Mutating a nanobody against a Pseudomonas CinA domain

The target is a CinA domain-containing protein from Pseudomonas, and the sequence shown may be a single domain of it. The binder is a nanobody, with residues numbered sequentially along the chain.

Target sequence: MQKTLQLGVPAQLFEQVGAVSAEVVRAMARGAQQRSGARFAVAVSGIAGPSGGSTDKPVGTVWIAWADSAQLHTRRYLFAGDRQAVREQTVVAALQGLLCLAAGENPAQG

Starting nanobody: QVQLQESGGGLVQPGGSLRLSCAASGTTLSGKILGWYRQAPGKERELVASIINPDIKLYAESVEGRFTISRDNVKNTLYLQMNSLKPEDTAMYYCRDFNTHSWGQGTQVTVSS

Predicted starting complex, target first:
């Protein structure tokens, strides 16, 4: 059945400011998948605030990447609210994306 | 009024196990996205584990393989099974329904020889 979804998918929330990009988060997701051997992996990188934002990457900017076997899916979000709200919305989006992958759907399709 | 109450913490030796419980009232946990956080002294709260359904769970890398999150919809209770505990797991543990803006008092876990 879906045993690969229960192998533990690493989640890293807002550990890096300035490294918030599609390329960084893709590398994190692939690395987490390789280290764990899991079919699915998800990585997040973003700016929860209250500081650290810029014009290009305002506070609330979060990239999420999902790895599914050989494929990578990546999506950018701009979440509203304070630091805790941004971090929690990020977790919700990451989990919803894993649900999409389990259903054979594209989590980055907006 | 939604209320979440954590329990099951305590003092345990390294390598030991604990099961934390989070009983909910005023809401149904079924179908919700839920999580466990922890906060060690002087540190920010960090996500430990989260769950959307029995097949889709996220774990912090530091607890992967040692902790298991689960939900009992009949008892309306969220659980965190913690095995192979280490001193760095020492923290106050909180459960969270991701739609709430408040935190409970938490339950203390202390891993010490």
């Amino acid at each position: 059945m879906q045993k690969t979804l229960q192998l533990g998918v690493p989640a890293q929330l807002f550990e890096q400011v300035g490294a918030v990009s599609a390329e960084v988060v893709r590398a994190m997701a692939r690395g987490a998948q390789q280290r764990s051997g899991a079919r699915f992996a998800v990585a997040v990188s973003g700016i929860a605030g209250p500081s650290g934002g810029s014009t290009d990457k305002p506070v609330g900017t979060v990239w999420i990447a999902w790895a599914d076997s050989a494929q990578l899916h990546t999506r950018r979000y701009l979440f509203a609210g304070d630091r805790q709200a941004v971090r929690e919305q990020t977790v919700v989006a990451a989990l919803q994306g894993l649900l999409c992958l389990a259903a054979g759907e594209n989590p980055a399709q907006g | 009024q939604v209320q979440l109450q954590e329990s099951g913490g305590g003092l345990v030796q390294p390598g030991g196990s604990l099961r934390l419980s989070c009983a909910a009232s005023g809401t149904t946990l079924s179908g919700k996205i839920l999580g466990w956080y922890r906060q060690a002294p002087g540190k920010e709260r960090e996500l430990v584990a989260s769950i959307i359904n029995p097949d889709i769970k996220l774990y912090a890398e530091s607890v992967e393989g040692r902790f298991t999150i689960s939900r009992d919809n009949v008892k309306n209770t969220l659980y965190l099974q913690m095995n192979s505990l280490k001193p760095e797991d020492t923290a106050m543990y909180y459960c969270r329904d991701f739609n709430t803006h408040s935190w409970g008092q938490g339950t203390q876990v202390t891993v010490s020889s």

The site combines a stretch near the target's amino terminus, including Gly8 and Val9, with a helix that runs from charged Arg83, Arg87 and Glu88 to nonpolar Val91, Val92, Leu95, Leu98 and Leu99. The nanobody's CDR2 meets the former and the helix's leucines, while CDR3 and the framework reach the charged end.

All structures and outcomes here are model predictions, untested by experiment. Each round mutates the baseline, the best design so far, and its mutations are kept only if the prediction improves.

In the event of K32H+I56L+K57T, predicted affinity for the target rises sharply. The binder repositions, and its residue 56 trades the target's Leu5 and Leu99 for Leu7 and Phe40, keeping Leu98. Where Lys57 merely rested against target Gln6, Thr57 pairs its backbone with target Leu7 and Val9 and also hydrogen-bonds to the Leu7 backbone. Threonine favors extended conformations, so better strand pairing is a plausible cause, though no mutation is isolated. Binder residue 32 makes no lasting contact in either form. This design becomes the baseline.

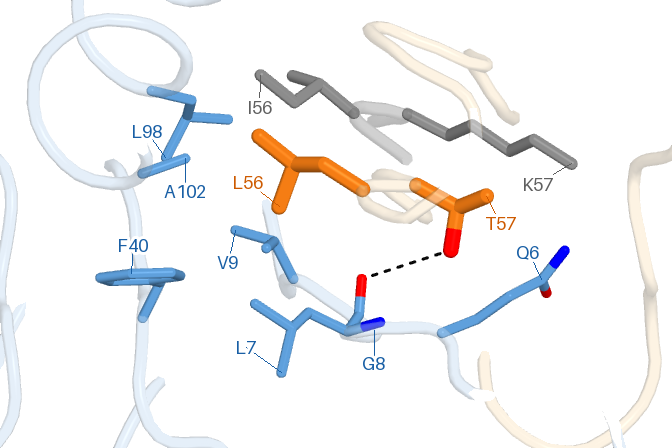
I56L+K57T near target Gln6, Leu7, Val9, Phe40 and Leu98, with old side chains gray, new ones orange and target residues blue. These views use one predicted model apiece and draw its polar contacts as dashes; a bond that most other predictions lack is treated as absent in the text.

Per the model, I52L+P54E boosts affinity. Binder Leu52 covers the same target residues as isoleucine did, Leu95, Leu98 and Leu99. Pro54 only grazed target Gln6, whereas Glu54 hydrogen-bonds to it through the backbone, and binder Glu61 gains a hydrogen bond to target Gln12. Removing proline frees an amide and relaxes the loop, which may help. Both mutations join the baseline.

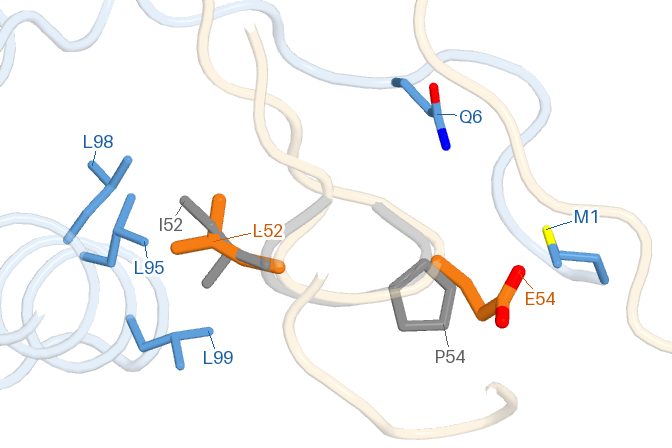
I52L+P54E beside target Gln6, Leu95, Leu98 and Leu99.

Swapping in I51S+L58D is expected to leave a much weaker binder. Binder residue 51 had little contact to lose, but Leu58 lay against the target's Val9, Ala11, Leu95 and Leu98, and Asp58 retains only Ala11. The binder moves, and its Asp55 and Leu56 let go of target Leu7. A carboxylate is probably a poor occupant of so nonpolar a spot.

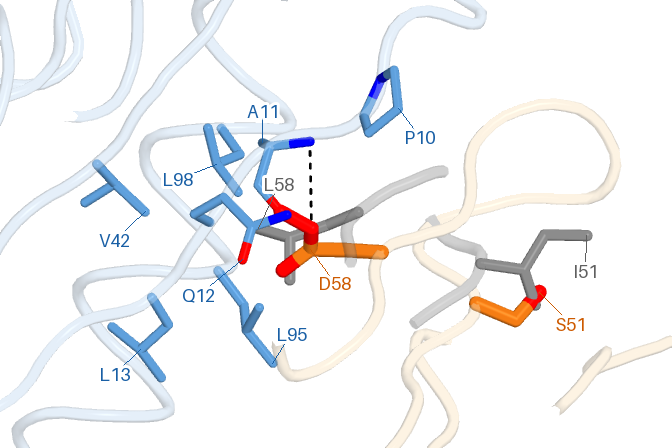
L58D+I51S with target Ala11, Leu95 and Leu98.

Predicted binding after E54P+D55E is far worse than the baseline's. No reliable complex emerges, so only the old contacts can be read: binder Glu54 bonded to target Gln6, while Asp55 lay against target Lys3 and paired with the Leu7 backbone. Proline and a longer acid may together distort the turn that leads into the paired strand.

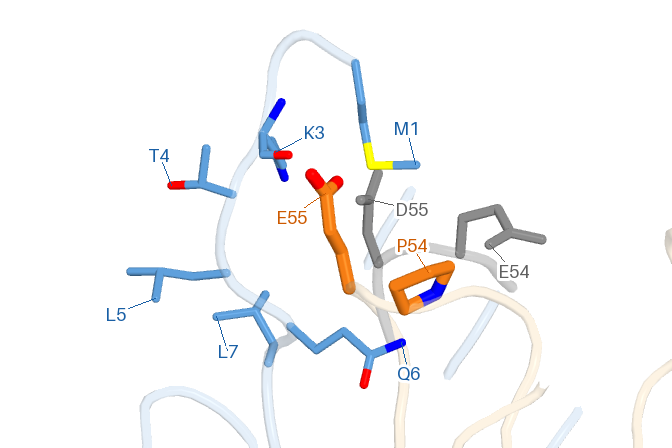
D55E+E54P laid onto the baseline pose, near target Lys3, Gln6 and Leu7.

With I51M+L56F+F98L, affinity will probably fall steeply. The model cannot place this binder with confidence. Binder Ile51 was peripheral, but Leu56 fitted among target Leu7, Phe40 and Leu98, and Phe98 covered target Val91, Val92 and Leu95. The replacements are all nonpolar, which suggests that shape matters as well as hydrophobicity.

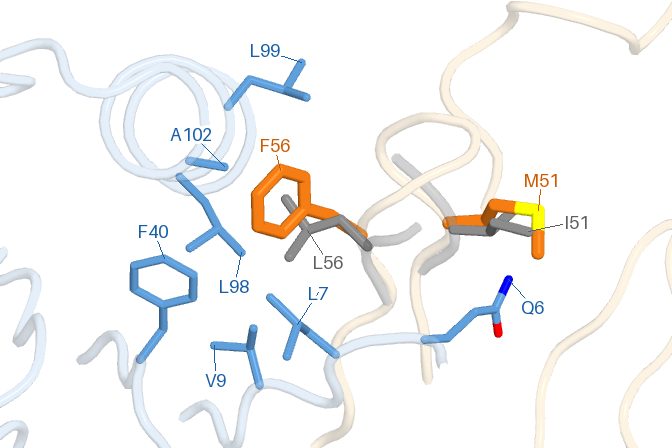
L56F+I51M overlaid on the baseline pose, by target Leu7, Phe40 and Leu98.

According to the model, L52V+N53I+R96K lowers affinity. The shorter Val52 keeps target Leu98 and Leu99 but misses Leu95. Binder Ile53 remains marginal, like the asparagine, and Lys96 preserves arginine's salt bridge to target Glu88. The binder shifts, and its Asp55 and Thr57 unpair from target Leu7, which may explain the decline.

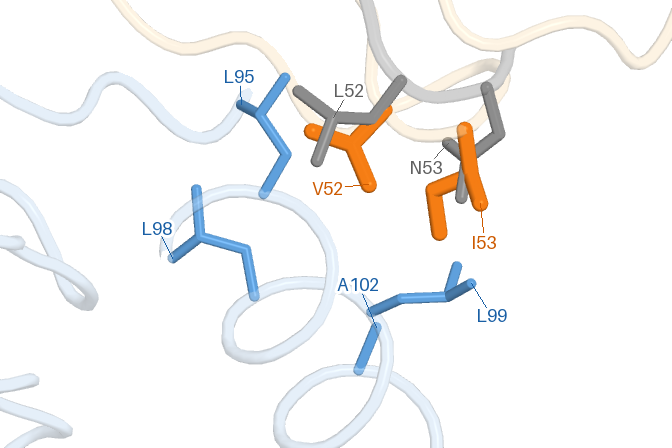
L52V+N53I beside target Leu95, Leu98, Leu99 and Ala102.

Introducing L56P+R96Y+F98M should give a far weaker binder. No dependable placement is found. On chemical grounds, proline could disturb the binder's strand beside target Leu7, tyrosine cannot replace Arg96's salt bridge to target Glu88, and methionine lacks the ring that covered target Val91, Val92 and Leu95. Their shares cannot be separated.

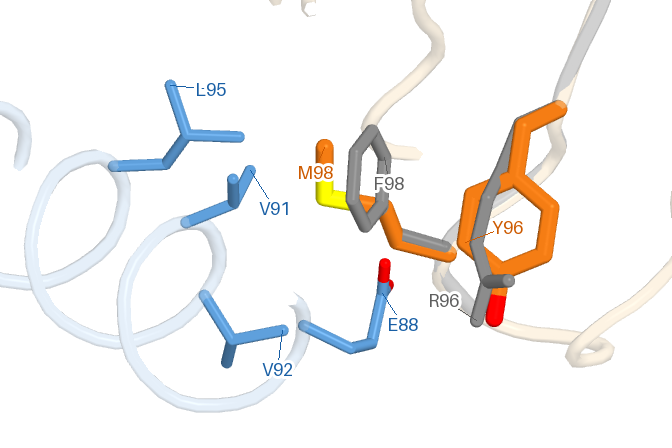
F98M+R96Y set on the baseline pose, facing target Glu88, Val91, Val92 and Leu95.

Binding after N53M+L56M is computed to be far below that of the baseline. Met53 gains real contact with target Leu99 and Ala102, but Met56 keeps only Phe40 of leucine's target partners. The binder is displaced, and its Asp55 and Thr57 lose their pairing with target Leu7. The added contact at the rim apparently cannot offset these losses.

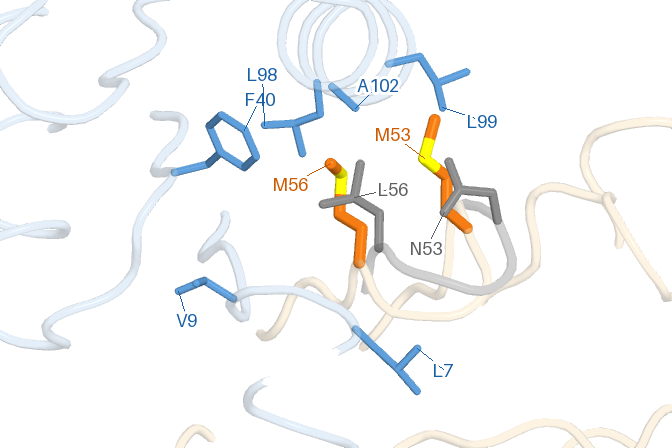
L56M+N53M near target Leu7, Phe40, Leu99 and Ala102.

In the event of L56F+T57G, a large drop in affinity is predicted. Phe56 holds target Phe40 and Leu98 but loses Leu7. Gly57 only skims target Gln6, without threonine's bonds to target Leu7 and Val9. Farther along, binder Tyr59 and Glu61 unpair from target Ala11. Glycine's flexibility may be fraying the strand, although the larger neighbor could contribute.

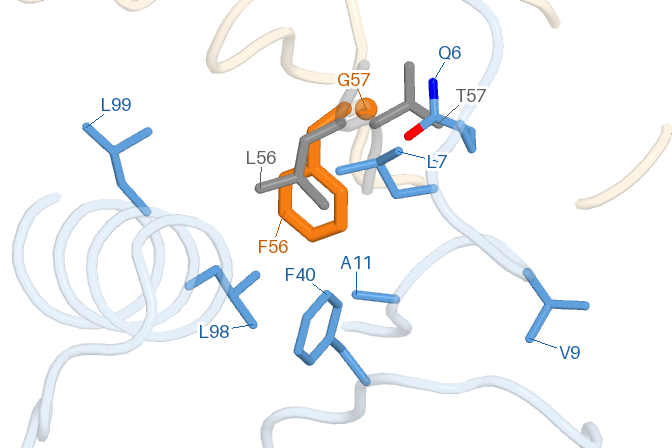
L56F+T57G with target Gln6, Leu7, Val9, Phe40 and Leu98.

Per the model, N53Y+L58H greatly reduces affinity. The complex is too uncertain to yield new contacts. Binder Asn53 was at the fringe, whereas Leu58 bridged target Val9 and Ala11 to Leu95 and Leu98. Histidine, like aspartate earlier, would bring polar atoms into that nonpolar junction, a likely liability.

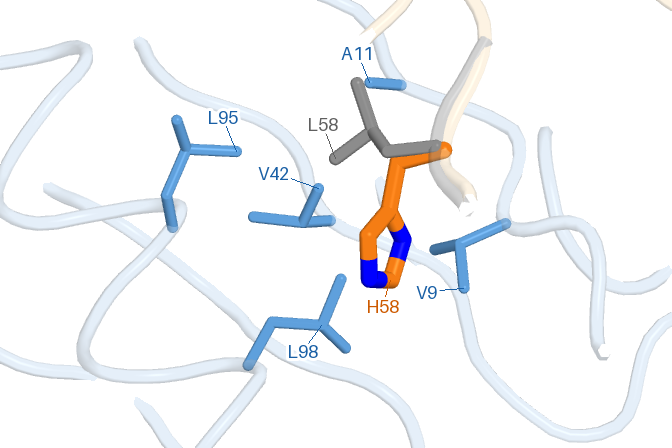
L58H superposed on the baseline pose, among target Val9, Ala11, Leu95 and Leu98.

Swapping in L52I+L56F+F98W leaves a much weaker binder in the prediction. Its position on the target is unresolved. Isoleucine at binder position 52 reached target Leu95, Leu98 and Leu99 in an earlier baseline, so suspicion falls more on the larger rings, which may crowd target Leu7 and Phe40 or Val91 and Val92.

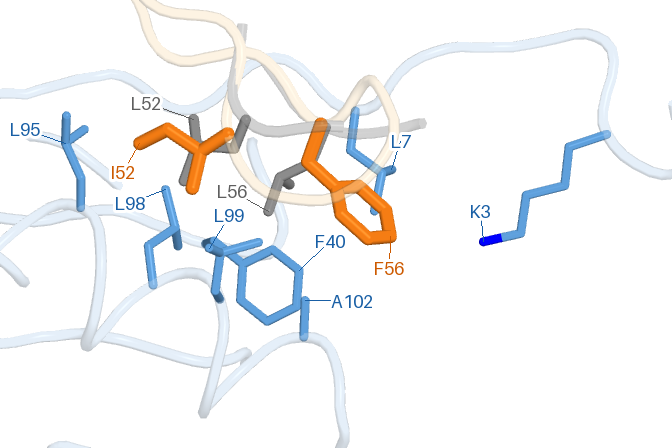
L56F+L52I placed on the baseline pose, near target Leu7, Phe40, Leu95 and Leu98.

Modelled binding after D55E+F98L+H101K is much poorer than the baseline's. Glu55 pairs with target Val9 instead of Leu7, while binder Thr57 loses Leu7 and Tyr59 loses Val9, suggesting a strand out of register. Binder Leu98 only brushes target Val92 and Leu95, where phenylalanine made firm contact. Binder residue 101 has no stable partner either way.

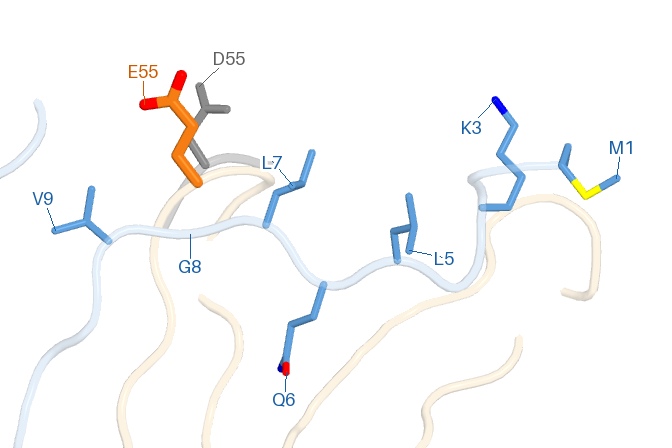
D55E alongside target Lys3, Leu7 and Val9.

With D55S+L58D, affinity is expected to decrease sharply. The model settles on no credible arrangement. Serine removes the binder's negative charge near target Lys3, and aspartate again puts charge where binder Leu58 met target Val9, Leu95 and Leu98. The cost of burying that charge is a plausible cause.

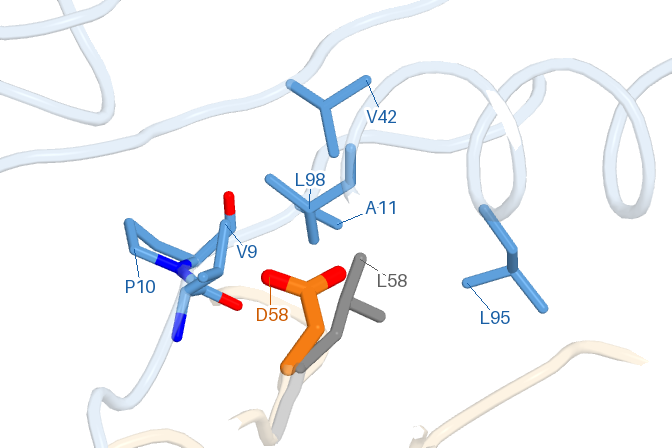
L58D laid onto the baseline pose, by target Val9, Ala11, Leu95 and Leu98.

The model indicates that L56I+F98Y lowers affinity greatly. Tyr98 keeps phenylalanine's contacts with target Val91, Val92 and Leu95. Ile56, however, gives up target Leu7, Phe40 and Leu98 for Ala102 alone. This points toward position 56, where branching next to the backbone may spoil the fit, though a cost from tyrosine's hydroxyl is not excluded.

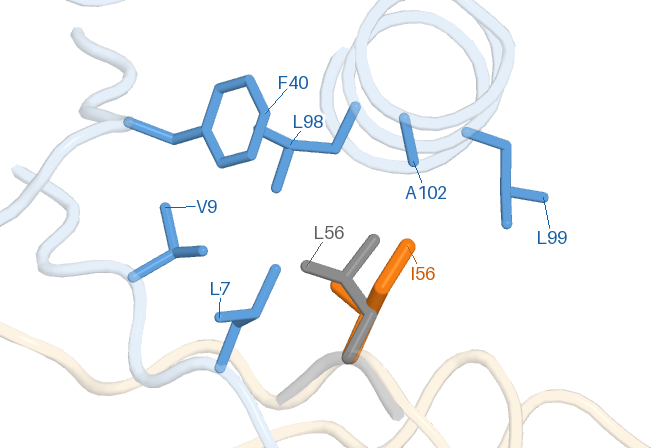
L56I near target Leu7, Phe40, Leu98 and Ala102.

Introducing N53Y+D55F is predicted to weaken the binder severely. No trustworthy structure results. Binder Asn53 lightly touched target Gln6 and Leu99, and Asp55 sat by target Lys3 at the start of the pairing. Aromatic rings may suit this turn less than small polar residues, but contacts cannot confirm it.

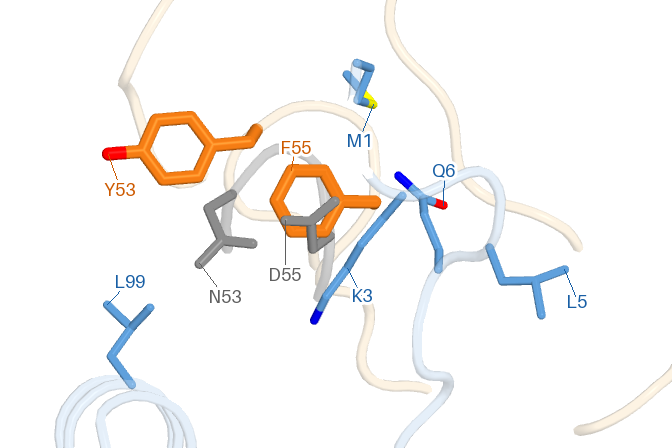
D55F+N53Y overlaid on the baseline pose, near target Lys3, Gln6 and Leu99.

Binding after L52S+L56W+Y59W is predicted to fall far short of the baseline. The docking is again uncertain. Serine withdraws the binder's nonpolar cover from target Leu95, Leu98 and Leu99. Tryptophans add bulk where Leu56 met target Leu7 and Phe40 and where Tyr59 lay over target Gly8. Any of these could be responsible.

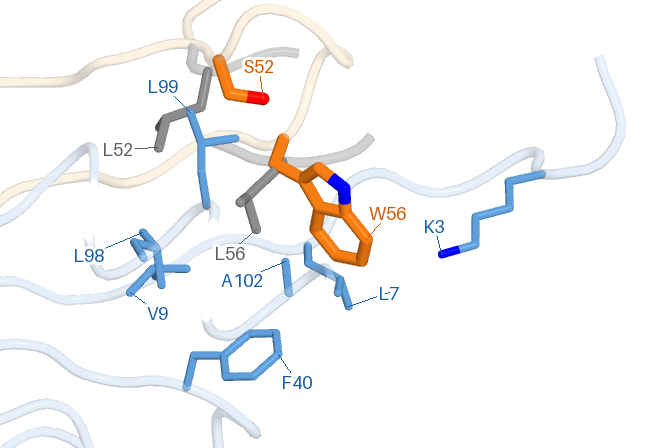
L56W+L52S set on the baseline pose, with target Leu7, Phe40, Leu98 and Leu99.

In the event of L56F+Y59F, affinity will probably decrease a great deal. Phe56 loses target Leu7 but spreads over Leu5, Phe40, Leu98, Leu99 and Ala102. Phe59 only grazes target Leu7, whereas tyrosine paired with target Val9 and Ala11. The binder moves, and its Asp55 and Thr57 also unpair. Broader nonpolar contact seems a poor exchange for backbone hydrogen bonds.

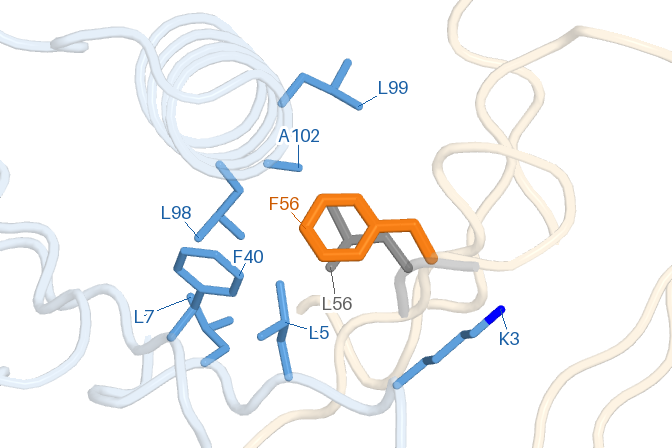
L56F among target Leu5, Leu7, Phe40, Leu98, Leu99 and Ala102.

Per the model, N53G+F98S cuts affinity substantially. Gly53 stays peripheral, and Ser98 only skims target Val92, where the ring covered Val91, Val92 and Leu95. In the shifted complex, binder Ile33 and Tyr37 reach target Leu95 and Val91, respectively, but binder residues 55 to 57 lose contacts with target Leu7. The missing ring, a looser turn or both may be at fault.

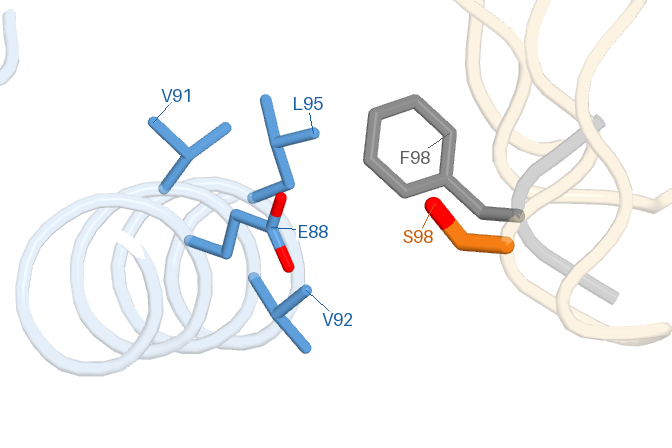
F98S facing target Val91, Val92 and Leu95.

Swapping in E54P+L56I+T57I is expected to make a far weaker binder. Pro54 loses the bond to target Gln6, and Ile56 leaves target Leu7 and Phe40 to lie on Leu95, Leu98 and Leu99. Ile57 makes only glancing contact, without threonine's pairing, as the binder slides. Isoleucine also favors strands, so threonine's hydroxyl may matter, although the accompanying mutations prevent a firm conclusion.

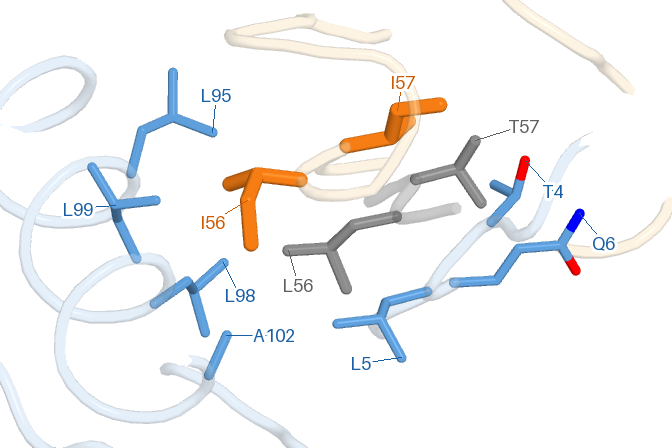
L56I+T57I near target Leu5, Gln6, Leu95, Leu98 and Leu99.

The best design overall comes from the second round and carries K32H+I52L+P54E+I56L+K57T. It is predicted to bind far better than the starting nanobody, with a confidently modelled interface.

Final nanobody: QVQLQESGGGLVQPGGSLRLSCAASGTTLSGHILGWYRQAPGKERELVASILNEDLTLYAESVEGRFTISRDNVKNTLYLQMNSLKPEDTAMYYCRDFNTHSWGQGTQVTVSS

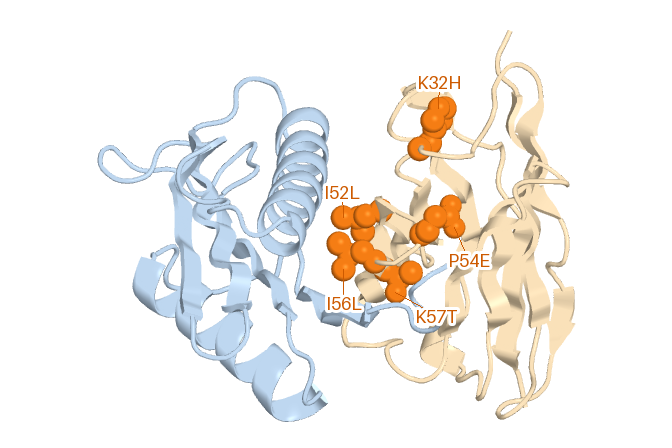
The final complex, with the target pale blue, the binder pale orange and side chains that differ from the start as orange spheres.

For this target, the predictions favor a binder that lays a strand along the backbone of Leu7, Val9 and Ala11, here through binder Asp55, Thr57, Tyr59 and Glu61. They favor leucines at binder positions 52, 56 and 58, covering the target's Leu95, Leu98 and Leu99 and reaching its Leu7, Val9 and Phe40, with phenylalanine at binder position 98 over target Val91 and Val92. Complementary charges border this core: binder Glu44 meets target Arg83 and Arg87, Glu61 meets Arg35, and Arg96 meets Glu88.

Because mutations always come in groups, individual preferences remain inferences. The predictions weigh against polar residues at binder position 58, departures from leucine at 56, a small side chain at 98, and proline or bulky rings in the turn at 53 to 55. Above all, they disfavor extra nonpolar contact that comes at the expense of strand pairing.